A binder for this site on a DUF2190 family protein from Burkholderiales faces a mixed chemical problem: it must cover nonpolar side chains on the target's strands while accommodating nearby charges and exposed loop backbone.

Target sequence: MPALNANGVLDATIVNSKTSSAGAGDGGKVVALGADGRIDSTMMPVGIGADTASITTSEALSAGDLINIHNSTGAKVRKADATTAGKEAHGFVLAAFGSGVAATVYFEGTNTAVSGLTPGPQFLATTAGLSAGAAPSAAGNVVQRVGVATSATTLNFEGGPPIVLA

Starting helical minibinder: SRERRRIERLIEKLERKAKNYRREVRLLKTARSLDELEREISTFLAEVVSEDNDQEIINILFDLREIVYKEIRRIERRARRR

Predicted complex (target, then binder):
């Protein structure tokens, strides 16, 4: 017989509810709102909400860094960098992460963890993890438009196809 | 089509703004496919960036490249469904 709490309602341990999903093992459980009063993004069908992935870092990342996904004994994420062919931006992070940990990577959307941007077109910079208002021009540089800065602190990220200068 | 007119307008803008690059603009105007157009845009863009030239020309070229690239991908997705 289900236990009722002191207010005559079902005990929370009986409802089998979750505020986030750890995957298939949580199948059949009841959705509960998170502390912010919203459904957690892990409980949404794929394609509804932010386009993200959880990928292990191969180096420390700072909040707002543009990132590059590469193969280093499996998928890893590092800072994007216009100085090096192959380090084109694939997305960004919104928090700092140490090396060797799972990071939430955003493939497109609003990066609010940047600073010092000039509103307008943004290009992958030769300083790792950053964007700049002008494309780099040295031989070997990655020329890539990465979105539009709508303020000094906001980059609407959309990664474009890169060009490597001869 | 709507995308073709956008492409044409951007190429006309390049023609007015990139007078030192008349050959390169002509290659864009005479491209016979979206794939050829994308290659010519990329070559032109790399040349202008390497010469550290006008940012307005570079931005127009990036806008043009983005439209062409998206259209190529749209056509490729439709071909896969068949």
């Amino acid at each position: 017989m289900p236990a009722l709490n002191a207010n005559g309602v079902l005990d929370a341990t009986i409802v089998n509810s979750k505020t986030s999903s750890a995957g298939a093992g949580d199948g059949g459980k009841v959705v509960a709102l998170g502390a912010d009063g919203r459904i957690d993004s892990t409980m949404m069908p794929v394609g509804i909400g932010a386009d993200t992935a959880s990928i292990t870092t191969s180096e420390a990342l700072s909040a707002g860094d543009l990132i590059n996904i590469h193969n280093s004994t499996g998928a890893k994420v590092r800072k994007a960098d216009a100085t090096t062919a192959g380090k084109e931006a694939h997305g960004f992070v919104l928090a700092a992460f140490g090396s060797g940990v799972a990071a939430t990577v955003y493939f497109e959307g609003t990066n609010t963890a940047v600073s010092g941007l000039t509103p307008g077109p943004q290009f992958l910079a030769t300083t790792a993890g950053l964007s700049a208002g002008a494309a780099p021009s040295a031989a070997g540089n990655v020329v890539q438009r990465v979105g539009v800065a709508t303020s000094a602190t906001t980059l609407n990220f959309e990664g474009g196809p890169p060009i490597v200068l001869a | 089509s709507r995308e073709r007119r956008r492409i044409e307008r951007l190429i006309e803008k390049l023609e007015r703004k990139a007078k030192n690059y008349r050959r390169e603009v002509r290659l864009l105007k005479t491209a016979r496919s979206l794939d050829e157009l994308e290659r010519e845009i990329s070559t032109f863009l790399a040349e202008v960036v390497s010469e550290d030239n006008d940012q307005e020309i570079i931005n127009i070229l990036f806008d043009l490249r983005e439209i062409v690239y998206k259209e190529i991908r749209r056509i490729e997705r439709r071909a896969r469904r068949r």

Every structure and outcome here reflects a computed view of the interface, and none is a laboratory measurement. Substitutions are always in the binder, and each design is compared with the parent, the best design so far.

Q: What would you expect from changing Asn59 to Met and Lys70 to Gln?

A: Expect much weaker binding. In the parent, Asn59 on helix 4 grazes target Pro121, Phe123 and Arg145, while Lys70 forms a salt bridge with target Glu158. The variant cannot be placed reliably on the target. Added bulk or lost charge could be responsible, and the starting design remains the parent.

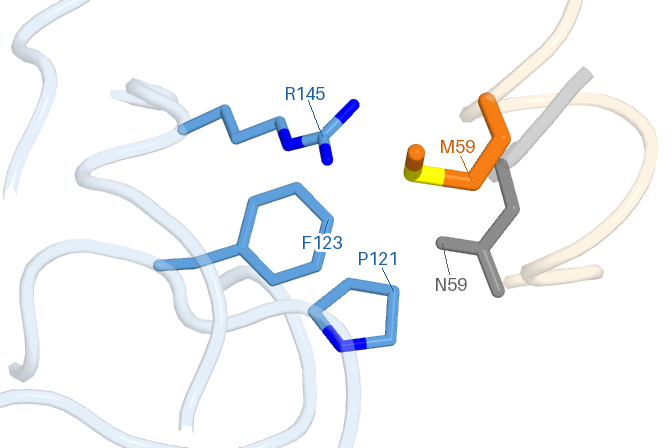
Asn59 to Met near target Pro121, Phe123 and Arg145, with the old side chain gray, the new one orange and target residues blue. Dashes in these pictures mark polar contacts in a single prediction; some don't hold up in repeat predictions, and the text doesn't count them.

Q: Leu45 to Arg with Glu66 to Asp: good idea or bad idea?

A: Bad idea; predicted binding drops. Leu45 on helix 3 rests against target Ile163, and Glu66 pairs with target Arg145. The variant has no dependable binding geometry. Putting a charge against isoleucine is plausibly costly, though this pair cannot separate the two effects.

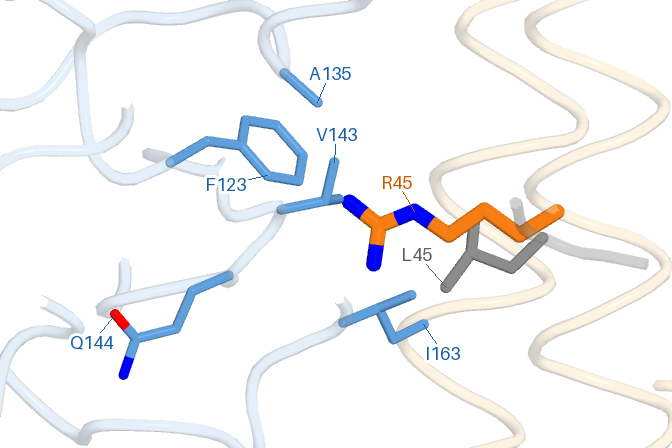
Leu45 to Arg, overlaid on the parent's pose, near target Val143 and Ile163.

Q: Does Tyr69 to Phe leave binding intact?

A: Yes, predicted binding is essentially untouched. Either ring lies against target Pro161, suggesting that the hydroxyl adds little. Contacts appear elsewhere with target Ala135, Ala134 and Phe123, but bring no clear gain, so the parent keeps Tyr69.

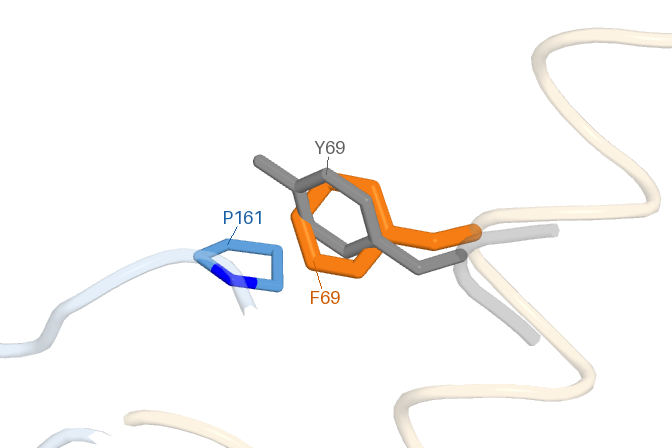
Tyr69 to Phe beside target Pro161.

Q: Might changing Ser50 to Thr and Glu66 to Asp make binding poorer?

A: No; binding is predicted to improve, and this design becomes the parent. Ser50 only brushes target Ser137 and Leu165, whereas Thr50, with its extra methyl group, packs against Leu165. Asp66 loses the salt bridge to target Arg145 here and stays near the like charge of target Glu158. Binder Gln55, Ile58 and Asn59 gain packing on target Ala134, Phe123 and Pro121, respectively. Neither substitution can take sole credit.

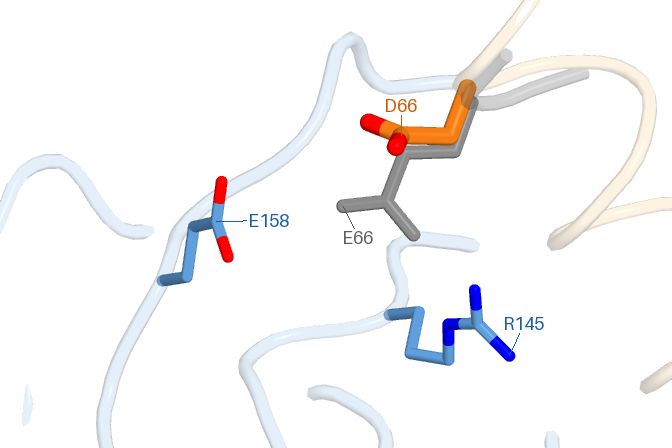
Glu66 to Asp near target Arg145 and Glu158.

Q: What would you expect from Asn59 to Tyr?

A: Expect far weaker binding. Asn59 sits against target Pro121, and with tyrosine no convincing complex emerges. The ring is probably too large for the space that the small amide occupies.

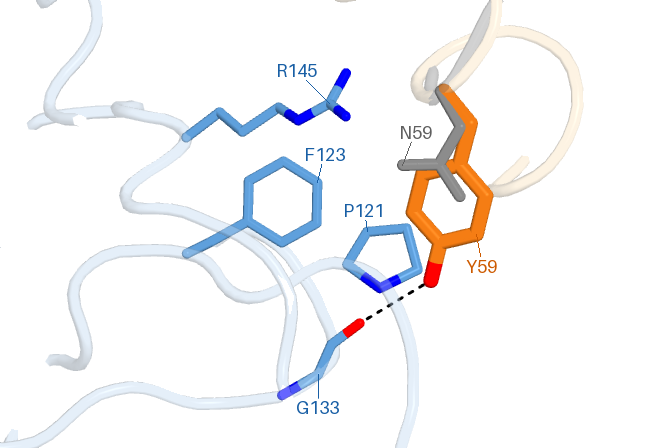
Asn59 to Tyr among target Pro121, Phe123, Gly133 and Arg145.

Q: Is Ser42 to Asn a good or bad idea for binding?

A: Good idea; predicted affinity rises, and Asn42 is carried forward. Both side chains touch target Ile163 from helix 3. Elsewhere, binder Asn53 gains a hydrogen bond to the backbone of target Ala135, while binder Arg65 loses contact with Ile163. The longer polar side chain may settle the binder slightly differently.

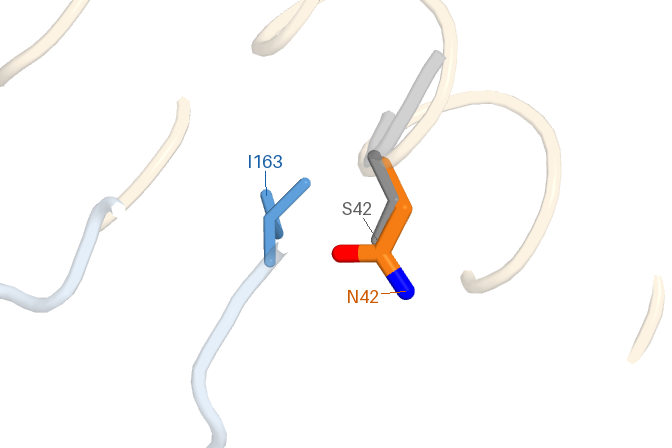
Ser42 to Asn beside target Ile163.

Q: Does Phe62 to Asp with Arg65 to Met leave binding intact?

A: No, it severely impairs predicted binding, leaving no reliable placement. On helix 4, Phe62 lies against target Phe123, Val143 and Arg145, while Arg65 touches target Pro161 and hydrogen bonds to its backbone. Aspartate brings charge to a largely nonpolar patch, and methionine's side chain cannot donate that bond, so either could contribute.

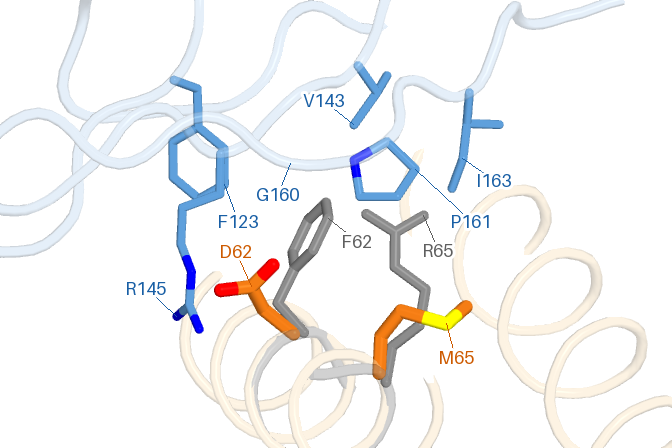
Phe62 to Asp and Arg65 to Met, overlaid on the parent's pose, near target Phe123, Val143, Arg145 and Pro161.

Q: Might Asn53 to Phe with Asn59 to Gln bind more poorly?

A: Yes, much poorer binding is expected. In the parent, Asn53 reaches from a loop to the backbone of target Ala135, and Asn59 meets target Pro121. Both replacements are larger, and the uncertain complex does not reveal which matters.

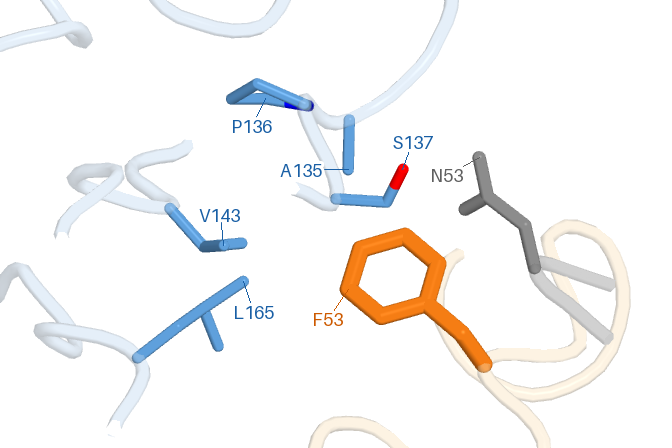
Asn53 to Phe near target Ala135, Pro136 and Ser137.

Q: What would you expect from Asn53 to Phe alone?

A: Expect much weaker binding, again without a settled pose. Phenylalanine's side chain cannot hydrogen bond to target Ala135, and its bulk may crowd that loop. This substitution suffices to explain the previous result, leaving the effect of Gln59 unknown.

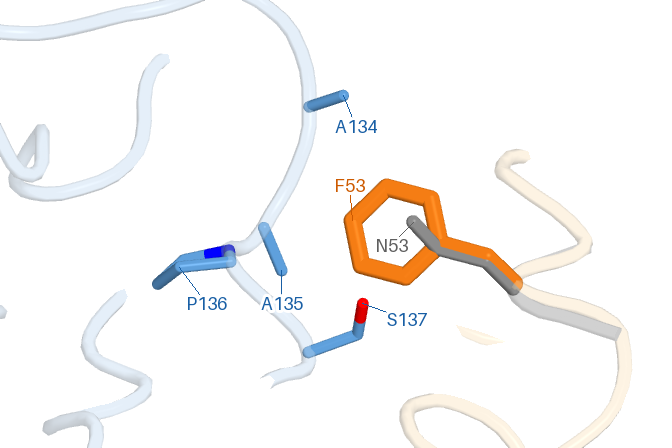
Asn53 to Phe, overlaid on the parent's pose, along target Ala134 through Ser137.

Q: Val49 to Arg: good idea or bad idea?

A: Bad idea; predicted binding drops sharply. Val49 on helix 3 nestles among target Ser137, Val143 and Leu165. Arginine yields no trustworthy complex, probably because a long, charged side chain fits poorly in this compact, mostly nonpolar spot.

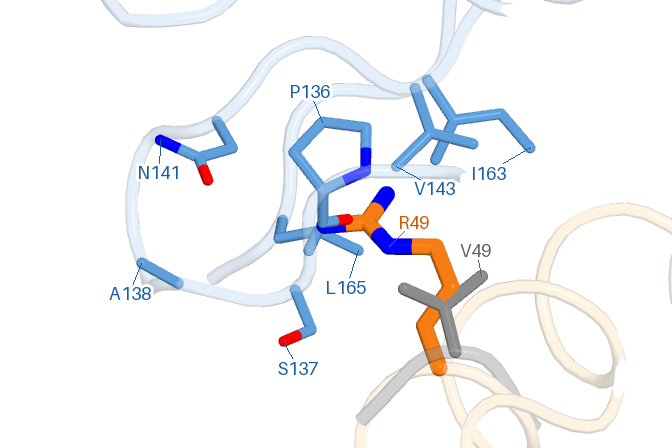
Val49 to Arg, overlaid on the parent's pose, near target Ser137, Val143 and Leu165.

Q: Does Val49 to Leu with Asp66 to Ser leave binding intact?

A: No, modelled binding is greatly impaired and the pose becomes uncertain. Leucine stays nonpolar but may overfill valine's place against target Val143 and Leu165. Serine removes the charge of Asp66, which in the current parent does pair with target Arg145. The blame cannot be divided.

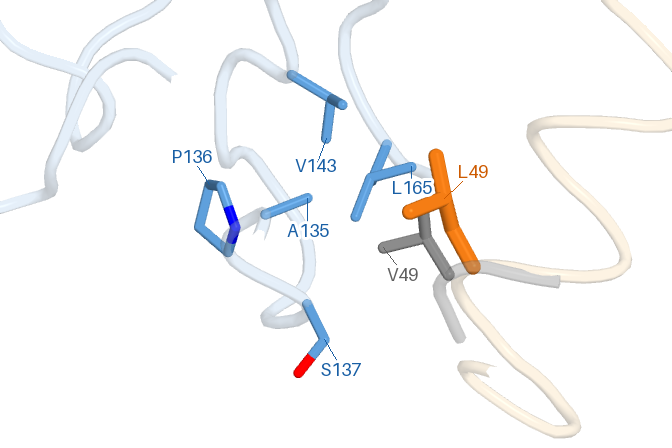
Val49 to Leu among target Ser137, Val143 and Leu165.

Q: Might the Ile58 to Met variant bind more poorly?

A: Yes, far poorer binding is expected. Ile58 on helix 4 leans on target Phe123, whereas the variant finds no clear position. Both residues are hydrophobic, so isoleucine's branched, less flexible shape may be what counts.

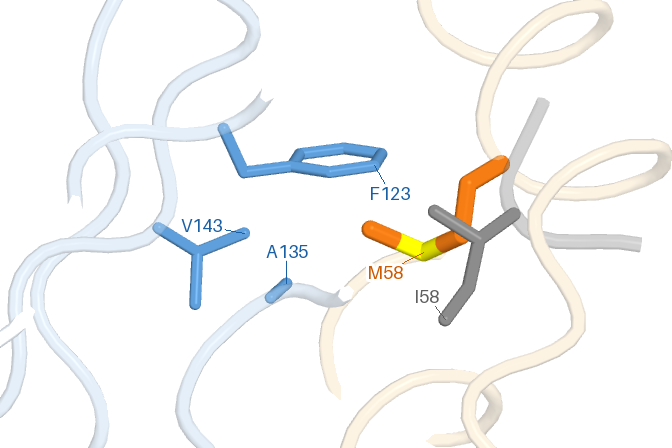
Ile58 to Met near target Phe123, Ala135 and Val143.

Q: What would you expect from Arg65 to Gln?

A: Expect stronger binding; this design becomes the parent. Gln65 still touches target Pro161 but lacks the backbone hydrogen bond. Binder Asn53, Gln55 and Ile58 also lose contacts, and binder Asp66 approaches the like charge of target Glu158. These contacts do not explain the gain.

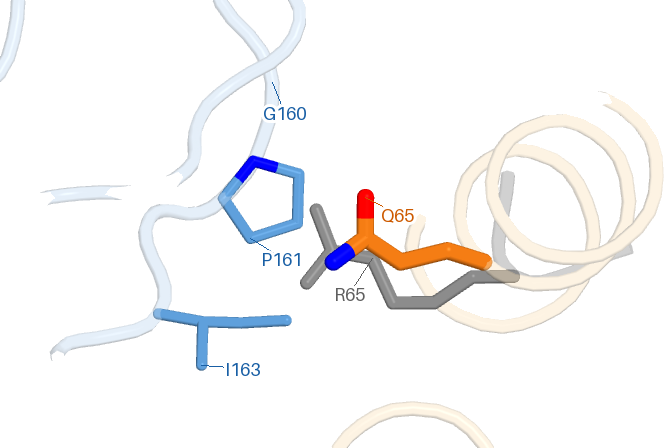
Arg65 to Gln near target Gly160, Pro161 and Ile163.

Q: Is Asn42 to Ala a good or bad idea?

A: Bad idea; predicted binding falls steeply. Alanine touches target Ile163 just as asparagine does, so the contacts offer no explanation. The amide's size or polarity may matter.

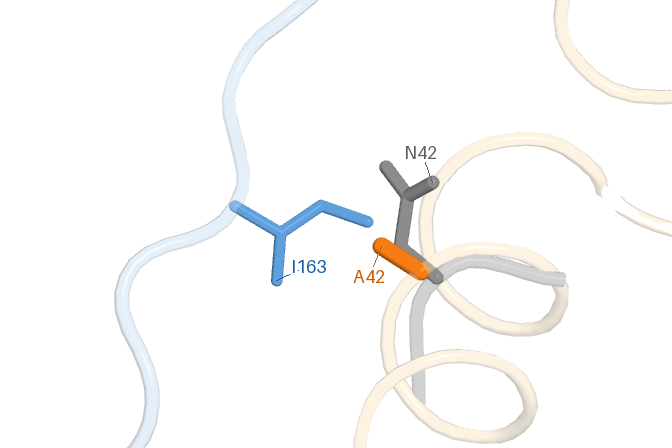
Asn42 to Ala beside target Ile163.

Q: Does Gln65 to Arg with Ile67 to Ala leave binding intact?

A: Yes, and predicted binding improves, so both are carried forward. Arg65 regains its hydrogen bond to the backbone of target Pro161. Binder Val49, Asn53 and Gln55 gain contacts with target Leu165, Ala135 and Ala134, respectively. Target Glu158 loses both its unfavorable neighbor, binder Asp66, and its salt bridge to binder Lys70.

Only Ala67 distinguishes this design from the earlier parent carrying Asn42 and Arg65, which points to it as the useful change. Neither residue at 67 steadily touches the target, so the effect is presumably indirect.

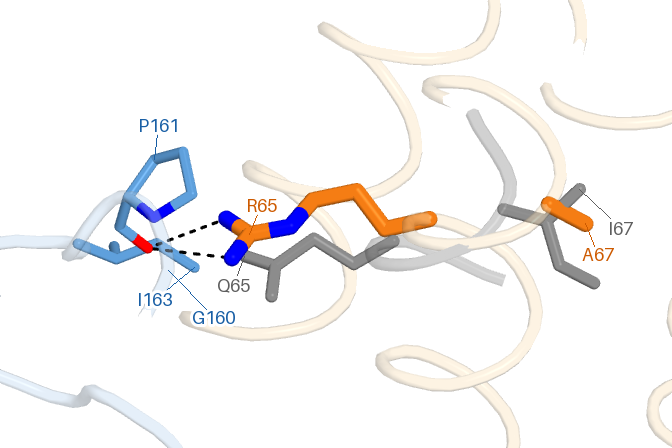
Gln65 to Arg and Ile67 to Ala, with target Gly160, Pro161 and Ile163.

Q: Might the Val49 to Tyr variant bind more poorly?

A: Yes, much poorer binding is expected. Valine's fit against target Ser137, Val143 and Leu165 gives way to an unresolved placement. Arginine, leucine and tyrosine are all larger than valine, suggesting a size limit, although leucine is not tested alone.

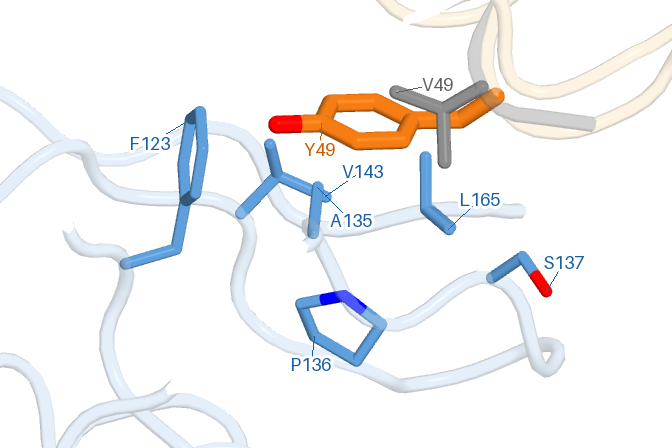
Val49 to Tyr, overlaid on the parent's pose, near target Ser137, Val143 and Leu165.

Q: What would you expect from Asn42 to Leu?

A: Expect far weaker binding. Leucine still meets target Ile163, but the binder loses the Arg65 hydrogen bond and Tyr69 packing at target Pro161, plus the Asp66 salt bridge to target Arg145. Since alanine also fares badly, polarity seems more important here than size alone.

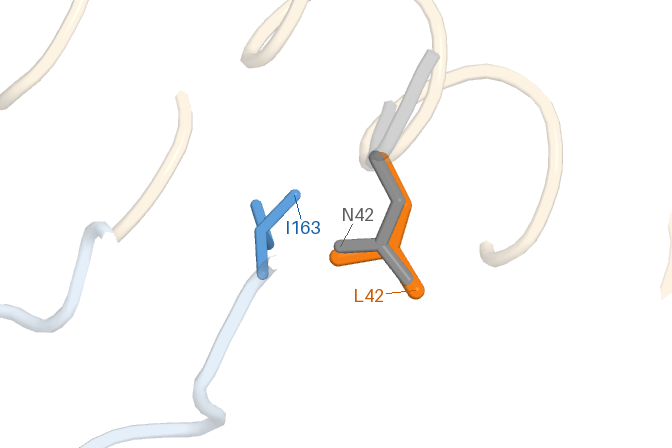
Asn42 to Leu beside target Ile163.

Q: Gln55 to Met: good idea or bad idea?

A: Neither, really. Predicted binding holds steady, and the parent stays. Gln55 on helix 4 touches target Ala134, while methionine also reaches target Phe123 and Ala135. Broader contact need not make a better interface.

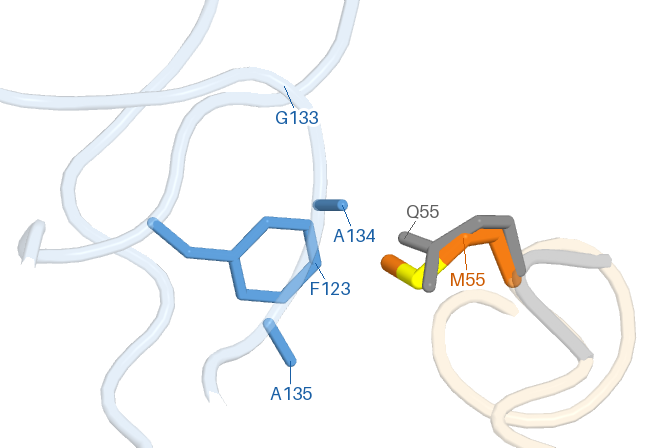
Gln55 to Met near target Phe123, Ala134 and Ala135.

The best design overall differs from the start by Ser42 to Asn, Ser50 to Thr, Glu66 to Asp and Ile67 to Ala. Its interface is confidently modelled, and it is predicted to bind far better than the start.

Final sequence: SRERRRIERLIEKLERKAKNYRREVRLLKTARSLDELEREINTFLAEVVTEDNDQEIINILFDLRDAVYKEIRRIERRARRR

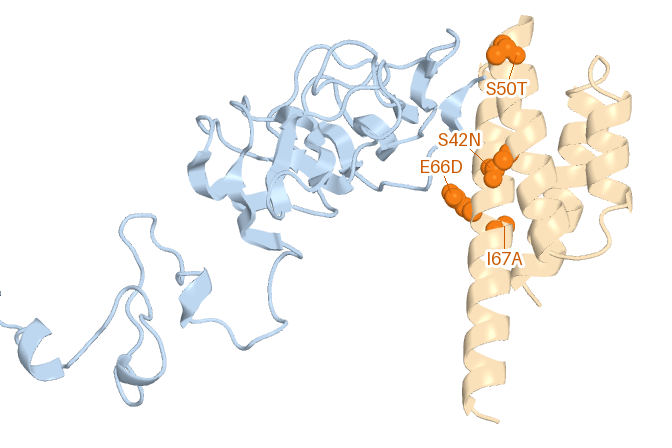
The final complex, with the target pale blue, the binder pale orange and side chains that differ from the start as orange spheres.

The predictions favor a closely fitted hydrophobic center, with binder Leu45, Val49, Ile58 and Phe62 covering target Ile163, Val143, Leu165 and Phe123. Shape appears to matter, particularly a small valine at 49 and a branched isoleucine at 58. Binder Thr50 extends this patch, and either Tyr or Phe at 69 covers target Pro161.

Around that center, they favor compact polar residues on the binder: Asn42 beside target Ile163, Asn53 at the backbone of target Ala135, and Asn59, Asp63 and Asp66 meeting target Arg145 through hydrogen bonds and salt bridges. Binder position 55 accepts Gln or Met, 65 accepts Arg or Gln, and alanine is favored at 67, away from direct contact. The changes to avoid, on these predictions, are extra bulk at 49, aromatic rings at 53 or 59, nonpolar replacements at 42 and, less certainly because they come only in pairs of substitutions, charges at 45 or 62.